Tracing mutations in a minibinder against a CHC2-type zinc finger protein

The target was a zinc finger CHC2-type domain-containing protein from Nocardiaceae.

Target sequence: MFSMGNGNRPRLSVSGPGGGSVHAMERRIPDRTVDAIRAAVVLEDLISERTHLVRSGLDSMKALCPVHGERTPSMHVRPTRQRFHCFGCGAGGDAFDFIQAVDGVSRIESVELLANRVGLVIDYEDRGQ

Starting minibinder sequence: QPPMSERELRRMIRYIRKHPLDFPEDVYIDYARSRGLSEKRLKELKKIVKKAHKKAEKAAAAQ

A model of the two together, with the target as the first chain:
């Protein structure tokens, strides 16, 4: 009799198969889950934990890039678009791209890290979903 | 830190042309100046940035 304490947490399956899923161990993270994490993360708060952001305009902030170690503030953030770009090294994108670049982790690891940050439980899809 | 290389400048110009409204015009210029781009090259870059922004703003307004 092998009964696992199943932790029957309520789960919402929020994505169809295929699109935008992160490959790991033949299980995927649904697109809706990735989108929910992205919407919950505040990019400038995330970046501020690694480097000092200063305002450079109404919708623009800048910092020393934590990815490549330059003495010029080459990383720029546009809060209304939730995107960053470093003109020194070319790193850029959204919060997942930032974590991948700064921490040297895979896409799925970045999703898992940011899910944990925002308190969101990932509903992994079975293969074929 | 070495001055902005030609490769770095071309990459920045490509970004400006592809995504001209991602940042205000002065963000691009101030960065290039801080990297030691000559005043001659800054004038050229300013023209590129202004042209890209004007074109993108005109296209958006025509919608």
């Amino acid at each position: 009799m092998f009964s696992m304490g199943n932790g029957n947490r309520p789960r919402l399956s929020v994505s169809g198969p295929g699109g935008g899923s992160v490959h790991a161990m033949e299980r995927r993270i649904p697109d809706r889950t990735v989108d929910a994490i992205r919407a919950a993360v505040v990019l400038e708060d995330l970046i501020s934990e690694r480097t000092h952001l200063v305002r450079s305009g109404l919708d623009s902030m800048k910092a020393l890039c934590p990815v490549h170690g330059e003495r010029t503030p080459s990383m720029h953030v546009r809060p209304t678009r939730q995107r960053f770009h470093c003109f020194g090294c070319g790193a850029g994108g959204d919060a997942f791209d930032f974590i991948q670049a700064v921490d040297g982790v895979s896409r799925i690891e970045s999703v898992e890290l940011l899910a944990n940050r925002v308190g969101l439980v990932i509903d992994y899809e079975d293969r074929g979903q | 830190q070495p001055p902005m290389s030609e490769r770095e400048l071309r990459r920045m110009i490509r970004y400006i042309r592809k995504h001209p409204l991602d940042f205000p015009e002065d963000v691009y210029i101030d960065y290039a100046r801080s990297r030691g781009l000559s005043e001659k090259r800054l004038k050229e870059l300013k023209k590129i940035v202004k042209k890209a922004h004007k074109k993108a703003e005109k296209a958006a307004a025509a919608q």

All structures and binding effects described here were inferred by computation, not observed in experiments.

The first design carried Y31Q, which replaced an aromatic ring in the binder's second helix with a polar amide. The starting binder had no reliable placement on the target, so Tyr31 had no contacts that could be assigned. Predicted binding stayed about the same, and the mutation was not kept. The variant could not be placed reliably either, leaving no structural explanation.

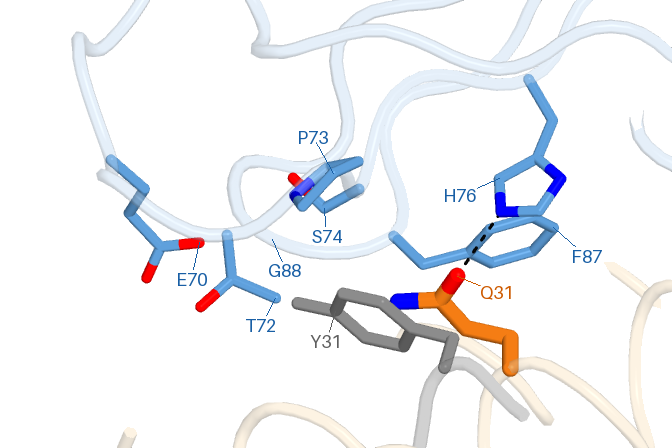
The Y31Q site near target Pro73, His76 and Phe87, with the old side chain in gray, the new one in orange and target residues in blue. Dashes in these pictures mark polar contacts in a single prediction; only those that persist from model to model count as bonds in the text.

E25K reversed a charge in the same helix of the starting binder, where the partners of Glu25 were equally unknown. The modelled interaction was essentially unchanged, and glutamate stayed. With Lys25, the binder's position remained uncertain.

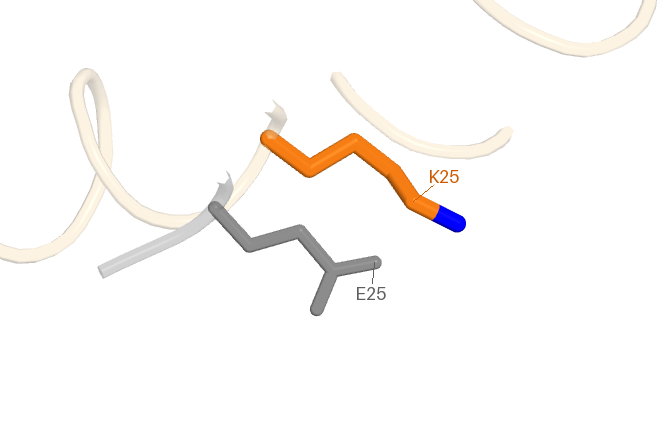
The E25K site, with no target residue close enough to be drawn.

F23I exchanged a binder loop phenylalanine, also without assignable contacts, for a smaller aliphatic residue. This mutation was predicted to improve binding and gave the best design so far. The binder now adopted a well-defined position, with Ile23 against target His76 and His85, both in strands. Histidine rings offer flat surfaces for nonpolar packing, and isoleucine probably fitted against them more easily than a bulky phenyl ring.

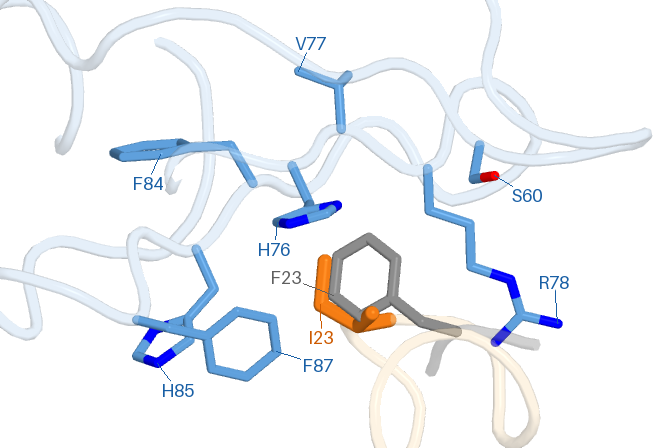
The F23I site among target His76, Val77, Arg78, His85 and Phe87.

Y31Q was then made in the Ile23 binder, where Tyr31 rested against Phe87 in a target loop. The design underperformed in silico and was dropped. Its placement became uncertain, plausibly because polar glutamine was a poor partner for the phenyl ring. A mutation that had seemed harmless thus carried a cost once there was a defined interface to disturb.

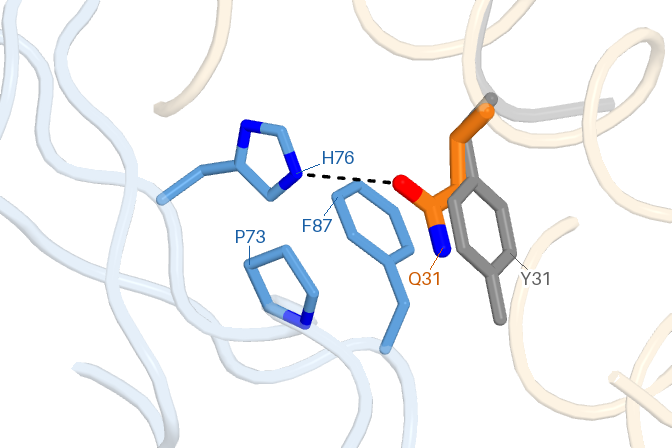
The Y31Q site beside target Pro73, His76 and Phe87.

D22W put tryptophan in place of binder Asp22, a loop residue that lay against target Arg83 and formed a salt bridge with it. The modelled interaction got much weaker, so aspartate was retained. No dependable arrangement emerged for the variant. Losing the negative charge opposite the arginine was a likely cause, perhaps compounded by the bulk of the indole.

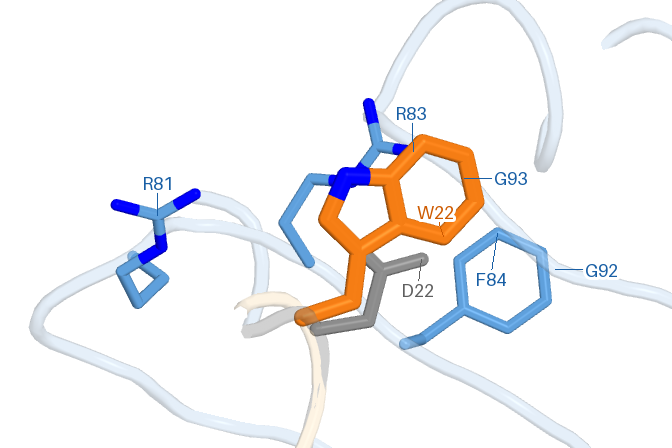
D22W laid onto the earlier design's pose, near target Arg81, Arg83 and Gly93.

The next design combined Y15Q, L21R and D22F. Tyr15, in the binder's first helix, had touched target His85. Binder Leu21 had leaned on target Arg81 and made backbone hydrogen bonds to Arg78 and Arg81, while Asp22 had paired with target Arg83. Together the mutations were predicted to weaken binding greatly, and none was kept. The new contacts could not be established. Adding a positive charge and removing a negative one beside these target arginines may have caused repulsion, but no single mutation could be blamed.

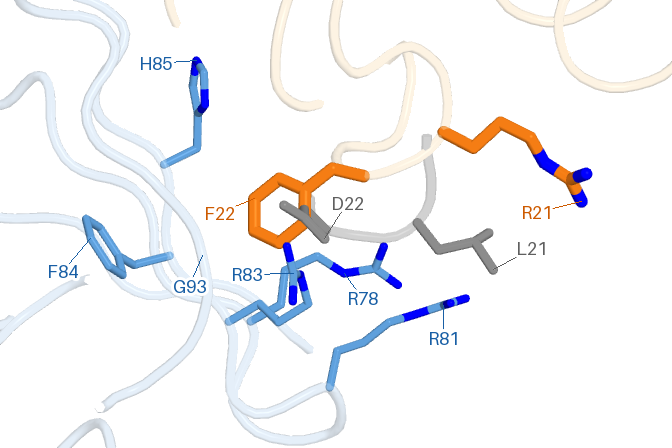
The D22F and L21R sites with target Arg78, Arg81, Arg83 and His85.

D22E lengthened the binder's salt-bridge partner for target Arg83 by one methylene group. It was predicted to impair binding and was set aside. The binder again lacked a trustworthy position even though its charge was preserved, which suggested that the reach of the side chain mattered too.

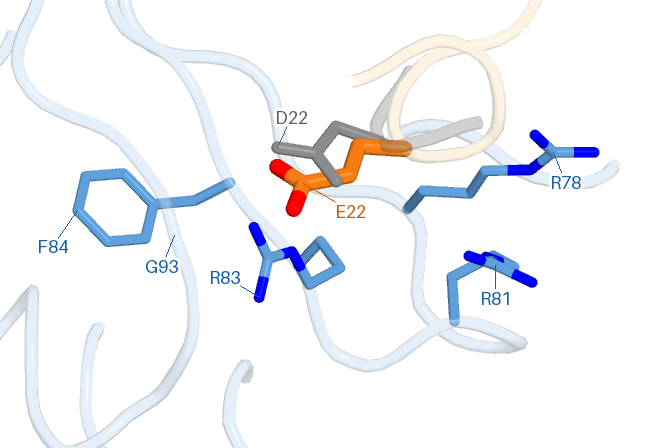
D22E superimposed on the earlier design's pose, near target Arg78, Arg81 and Arg83.

In Y31V, a small branched residue replaced the binder tyrosine that contacted target Phe87. The design performed about as well in silico as the best design so far, which kept Tyr31. Val31 still touched Phe87. Taken with the glutamine result, this implied that the position needed a nonpolar surface more than an aromatic ring or a hydroxyl.

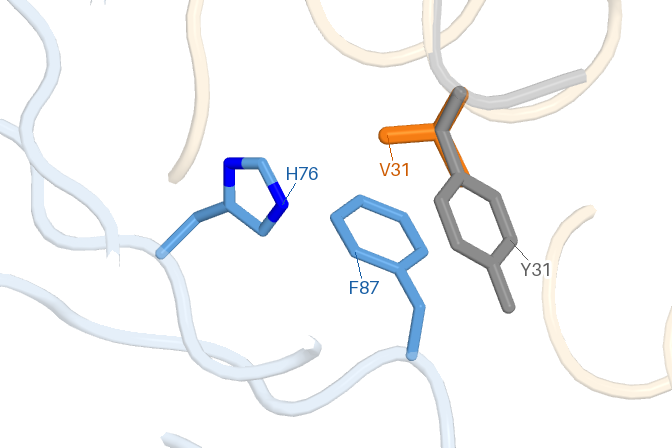
The Y31V site next to target His76 and Phe87.

L21P altered the binder loop residue that sat against target Arg81 and hydrogen-bonded through its backbone to Arg78 and Arg81. The modelled interaction got weaker, and leucine stayed. The variant had no clear placement on the target. Proline restricts backbone geometry, so it may have bent the loop away from the shape those hydrogen bonds required.

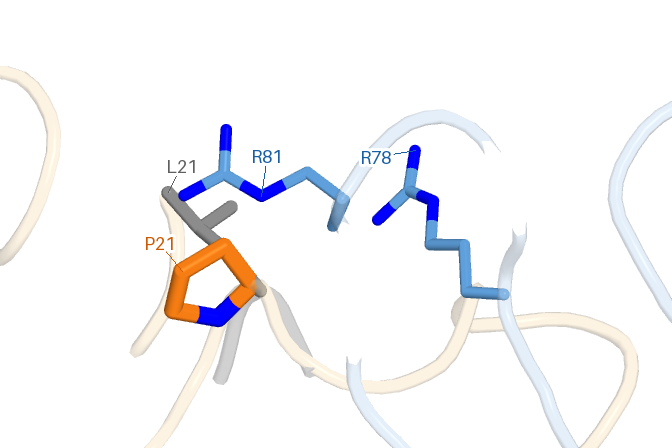
The L21P site with target Arg78 and Arg81.

I23L moved the branch point of the binder side chain lying against target His76 and His85. This design outperformed the Ile23 binder in silico by a wide margin and became the best design so far. Leu23 kept both histidine contacts, reached target Val77 and Phe87, and made a backbone hydrogen bond to target Arg78. Elsewhere, binder Gln1 met target Thr72. Leucine branches one carbon farther from the backbone than isoleucine, which probably let it settle among the rings while the main chain approached the target strand.

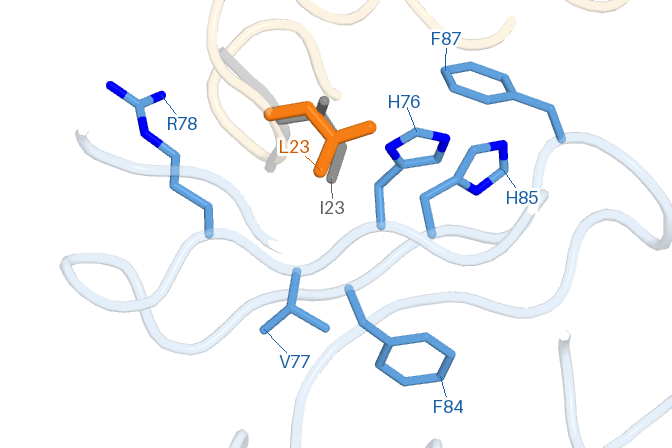
The I23L site among target His76, Val77, Arg78, His85 and Phe87.

R41K swapped one positive residue for another in the binder's third helix, where Arg41 had no lasting contact with the target. Predicted binding hardly moved, and the mutation was not carried forward. Lys41 found no regular partner either, as expected of a position outside the interface.

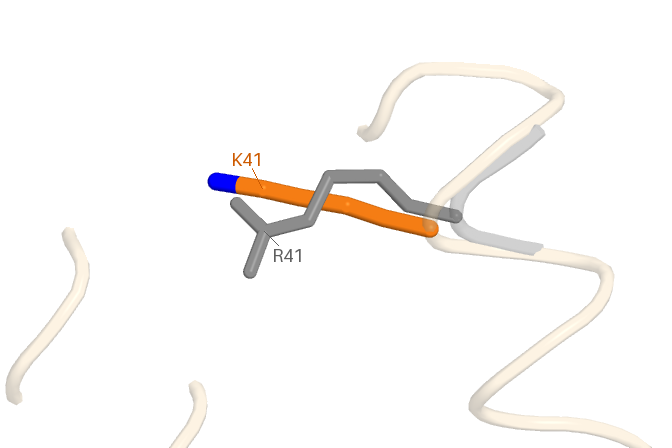
The R41K site, with no target residue near enough to appear.

With D22Y, the Leu23 binder received a tyrosine in place of the aspartate paired with target Arg83. The mutation was predicted to weaken binding and was discarded. Tyr22 lay against target Arg83 and Gly93 but could not form the salt bridge. Binder Tyr15 gained a hydrogen bond to target His85, while binder Leu21 lost its backbone bond to target Arg81. The added contacts apparently did not make up for these losses.

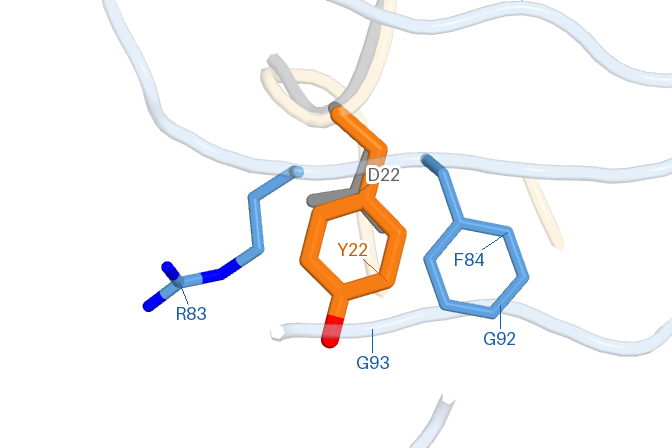
The D22Y site beside target Arg83, Phe84, Gly92 and Gly93.

H19N, L23F and P24A were introduced together in the binder's loop. His19 had only grazed target Arg83, Leu23 had occupied the patch around target His76 and His85, and Pro24 had rested on target Asp59, Ser60 and Arg78. The modelled interaction became far weaker, and all three were dropped.

Neither Asn19 nor Ala24 held a consistent contact. Phe23 covered the same patch but lacked the backbone hydrogen bond to target Arg78, which now bonded to the backbone of binder Asp22. Binder Leu21 and Asp22 lost their packing against target Arg81 and Arg83, respectively. Binder Tyr15 reached target Phe87, and binder Arg35 replaced Gln1 at target Thr72. A larger ring and the loss of a rigid proline may have rearranged the loop, though their effects could not be separated.

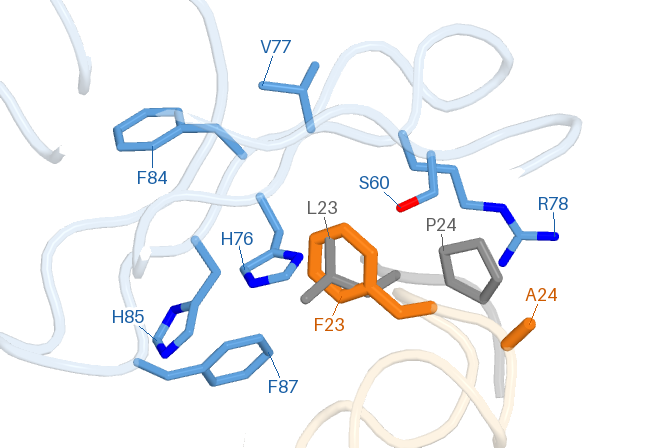
The L23F and P24A sites with target Ser60, His76, Arg78, His85 and Phe87.

D22E was next tried in the Leu23 binder, where Asp22 still formed its salt bridge with target Arg83. It underperformed in silico, and Asp22 remained. This time Glu22 kept both the packing and the salt bridge, and binder Tyr15 gained a contact with target Phe87, so the contacts did not explain the result. One possibility was that the longer, more flexible side chain cost more to hold in place.

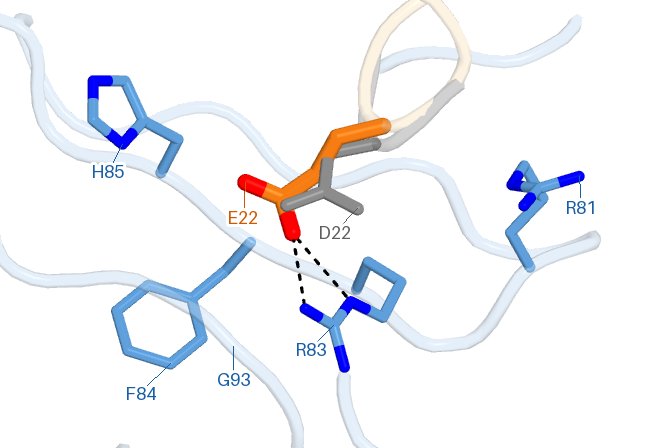
The D22E site near target Arg81, Arg83 and His85.

Another design combined M12L, P20A and K54R. Met12, in the binder's first helix, had touched target Phe87, whereas Pro20 in the loop and Lys54 in the third helix had no persistent target partners. The combination was predicted to strengthen binding, and all three mutations passed into the best design so far.

Leu12 kept the Phe87 contact, and Ala20 and Arg54 remained unengaged. Binder Tyr15 gained a hydrogen bond to target His85. Meanwhile, binder Gln1 and Leu23 lost touch with target Thr72 and Val77, respectively, and the backbone bond from binder Leu21 to target Arg81 disappeared. Leucine may have fitted Phe87 better, or alanine may have relaxed the loop, but no mutation was tested alone.

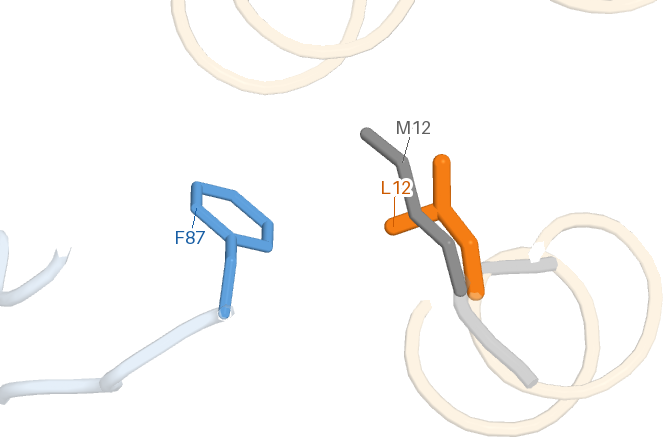
The M12L site next to target Phe87.

L21G, R54K and E57K followed. Binder Leu21 had lain against target Arg81 and bonded through its backbone to target Arg78, while binder Arg54 and Glu57 were not part of the interface. This set was predicted to impair binding severely and was not adopted. Gly21 kept the backbone bond but lost the Arg81 packing, and binder Leu23 lost its own bond to Arg78. Glycine probably loosened the loop as well as removing a nonpolar surface, although the other two mutations may have contributed.

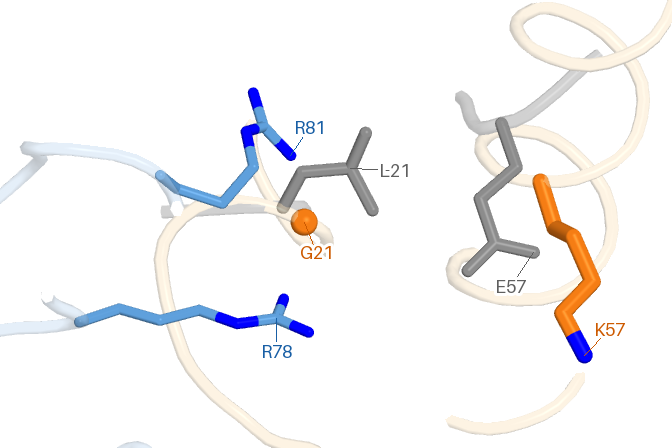
The L21G and E57K mutations, shown with target Arg78 and Arg81.

L23F was then made alone. In the best design so far, Leu23 touched target His76, His85 and Phe87 and hydrogen-bonded through its backbone to target Arg78. The modelled interaction got much weaker, so leucine was kept. Phe23 contacted the same rings and target Val77, but the backbone bond vanished and the binder shifted. Binder Tyr15 lost its hydrogen bond to His85, and binder Leu21 and Asp22 no longer packed against target Arg81 and Arg83. New hydrogen bonds from binder Gln1 to target Glu70 and Thr72 did not compensate. The phenyl ring seemed too large for the site, consistent with the uncertain placement of the starting binder, which also had Phe23.

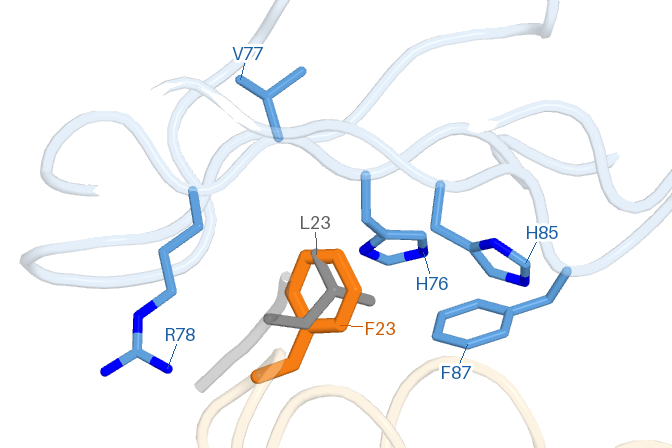
The L23F site among target His76, Val77, Arg78, His85 and Phe87.

The best design overall carried M12L, P20A, F23L and K54R relative to the starting binder. It far outperformed that binder in silico, and its interface was predicted with confidence.

Final minibinder sequence: QPPMSERELRRLIRYIRKHALDLPEDVYIDYARSRGLSEKRLKELKKIVKKAHRKAEKAAAAQ

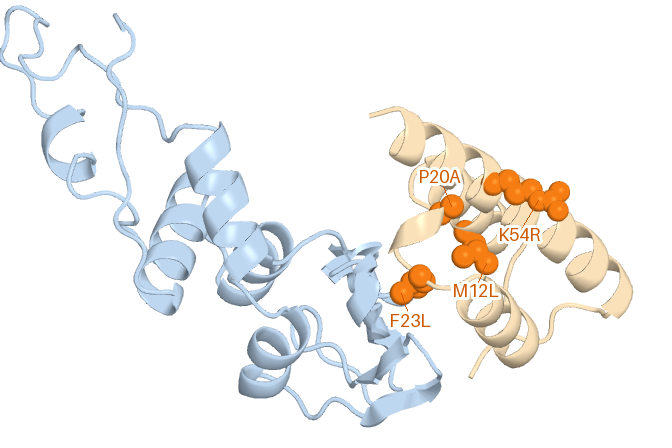
The whole final complex, with the target in pale blue, the binder in pale orange and side chains that differ from the start as orange spheres.

Against this target, the predictions favored an interface built on binder loop positions 21 to 24. The clearest preference was for leucine at 23, set against target His76, His85 and Phe87 with its backbone bonded to Arg78. Isoleucine served less well, and phenylalanine was the residue to avoid. At 22, a short acidic aspartate opposite target Arg83 was preferred over glutamate and aromatic residues. Leucine at 21 supplied packing against target Arg81 and a backbone bond to Arg78. Proline was disfavored there, as were combinations containing glycine or arginine. Binder Pro24 covered target Asp59, Ser60 and Arg78, though its contribution was never isolated.

Around that loop, the predictions favored nonpolar cover for target Phe87, provided by binder Leu12, Val27, Tyr28 and Tyr31, with valine tolerated at 31 and glutamine disfavored. Binder Tyr15 added packing and a hydrogen bond at target His85. Extra contacts at the edges were not enough to raise predicted binding when they came with a loss of the loop's close fit, its backbone hydrogen bonds to Arg78 or its salt bridge.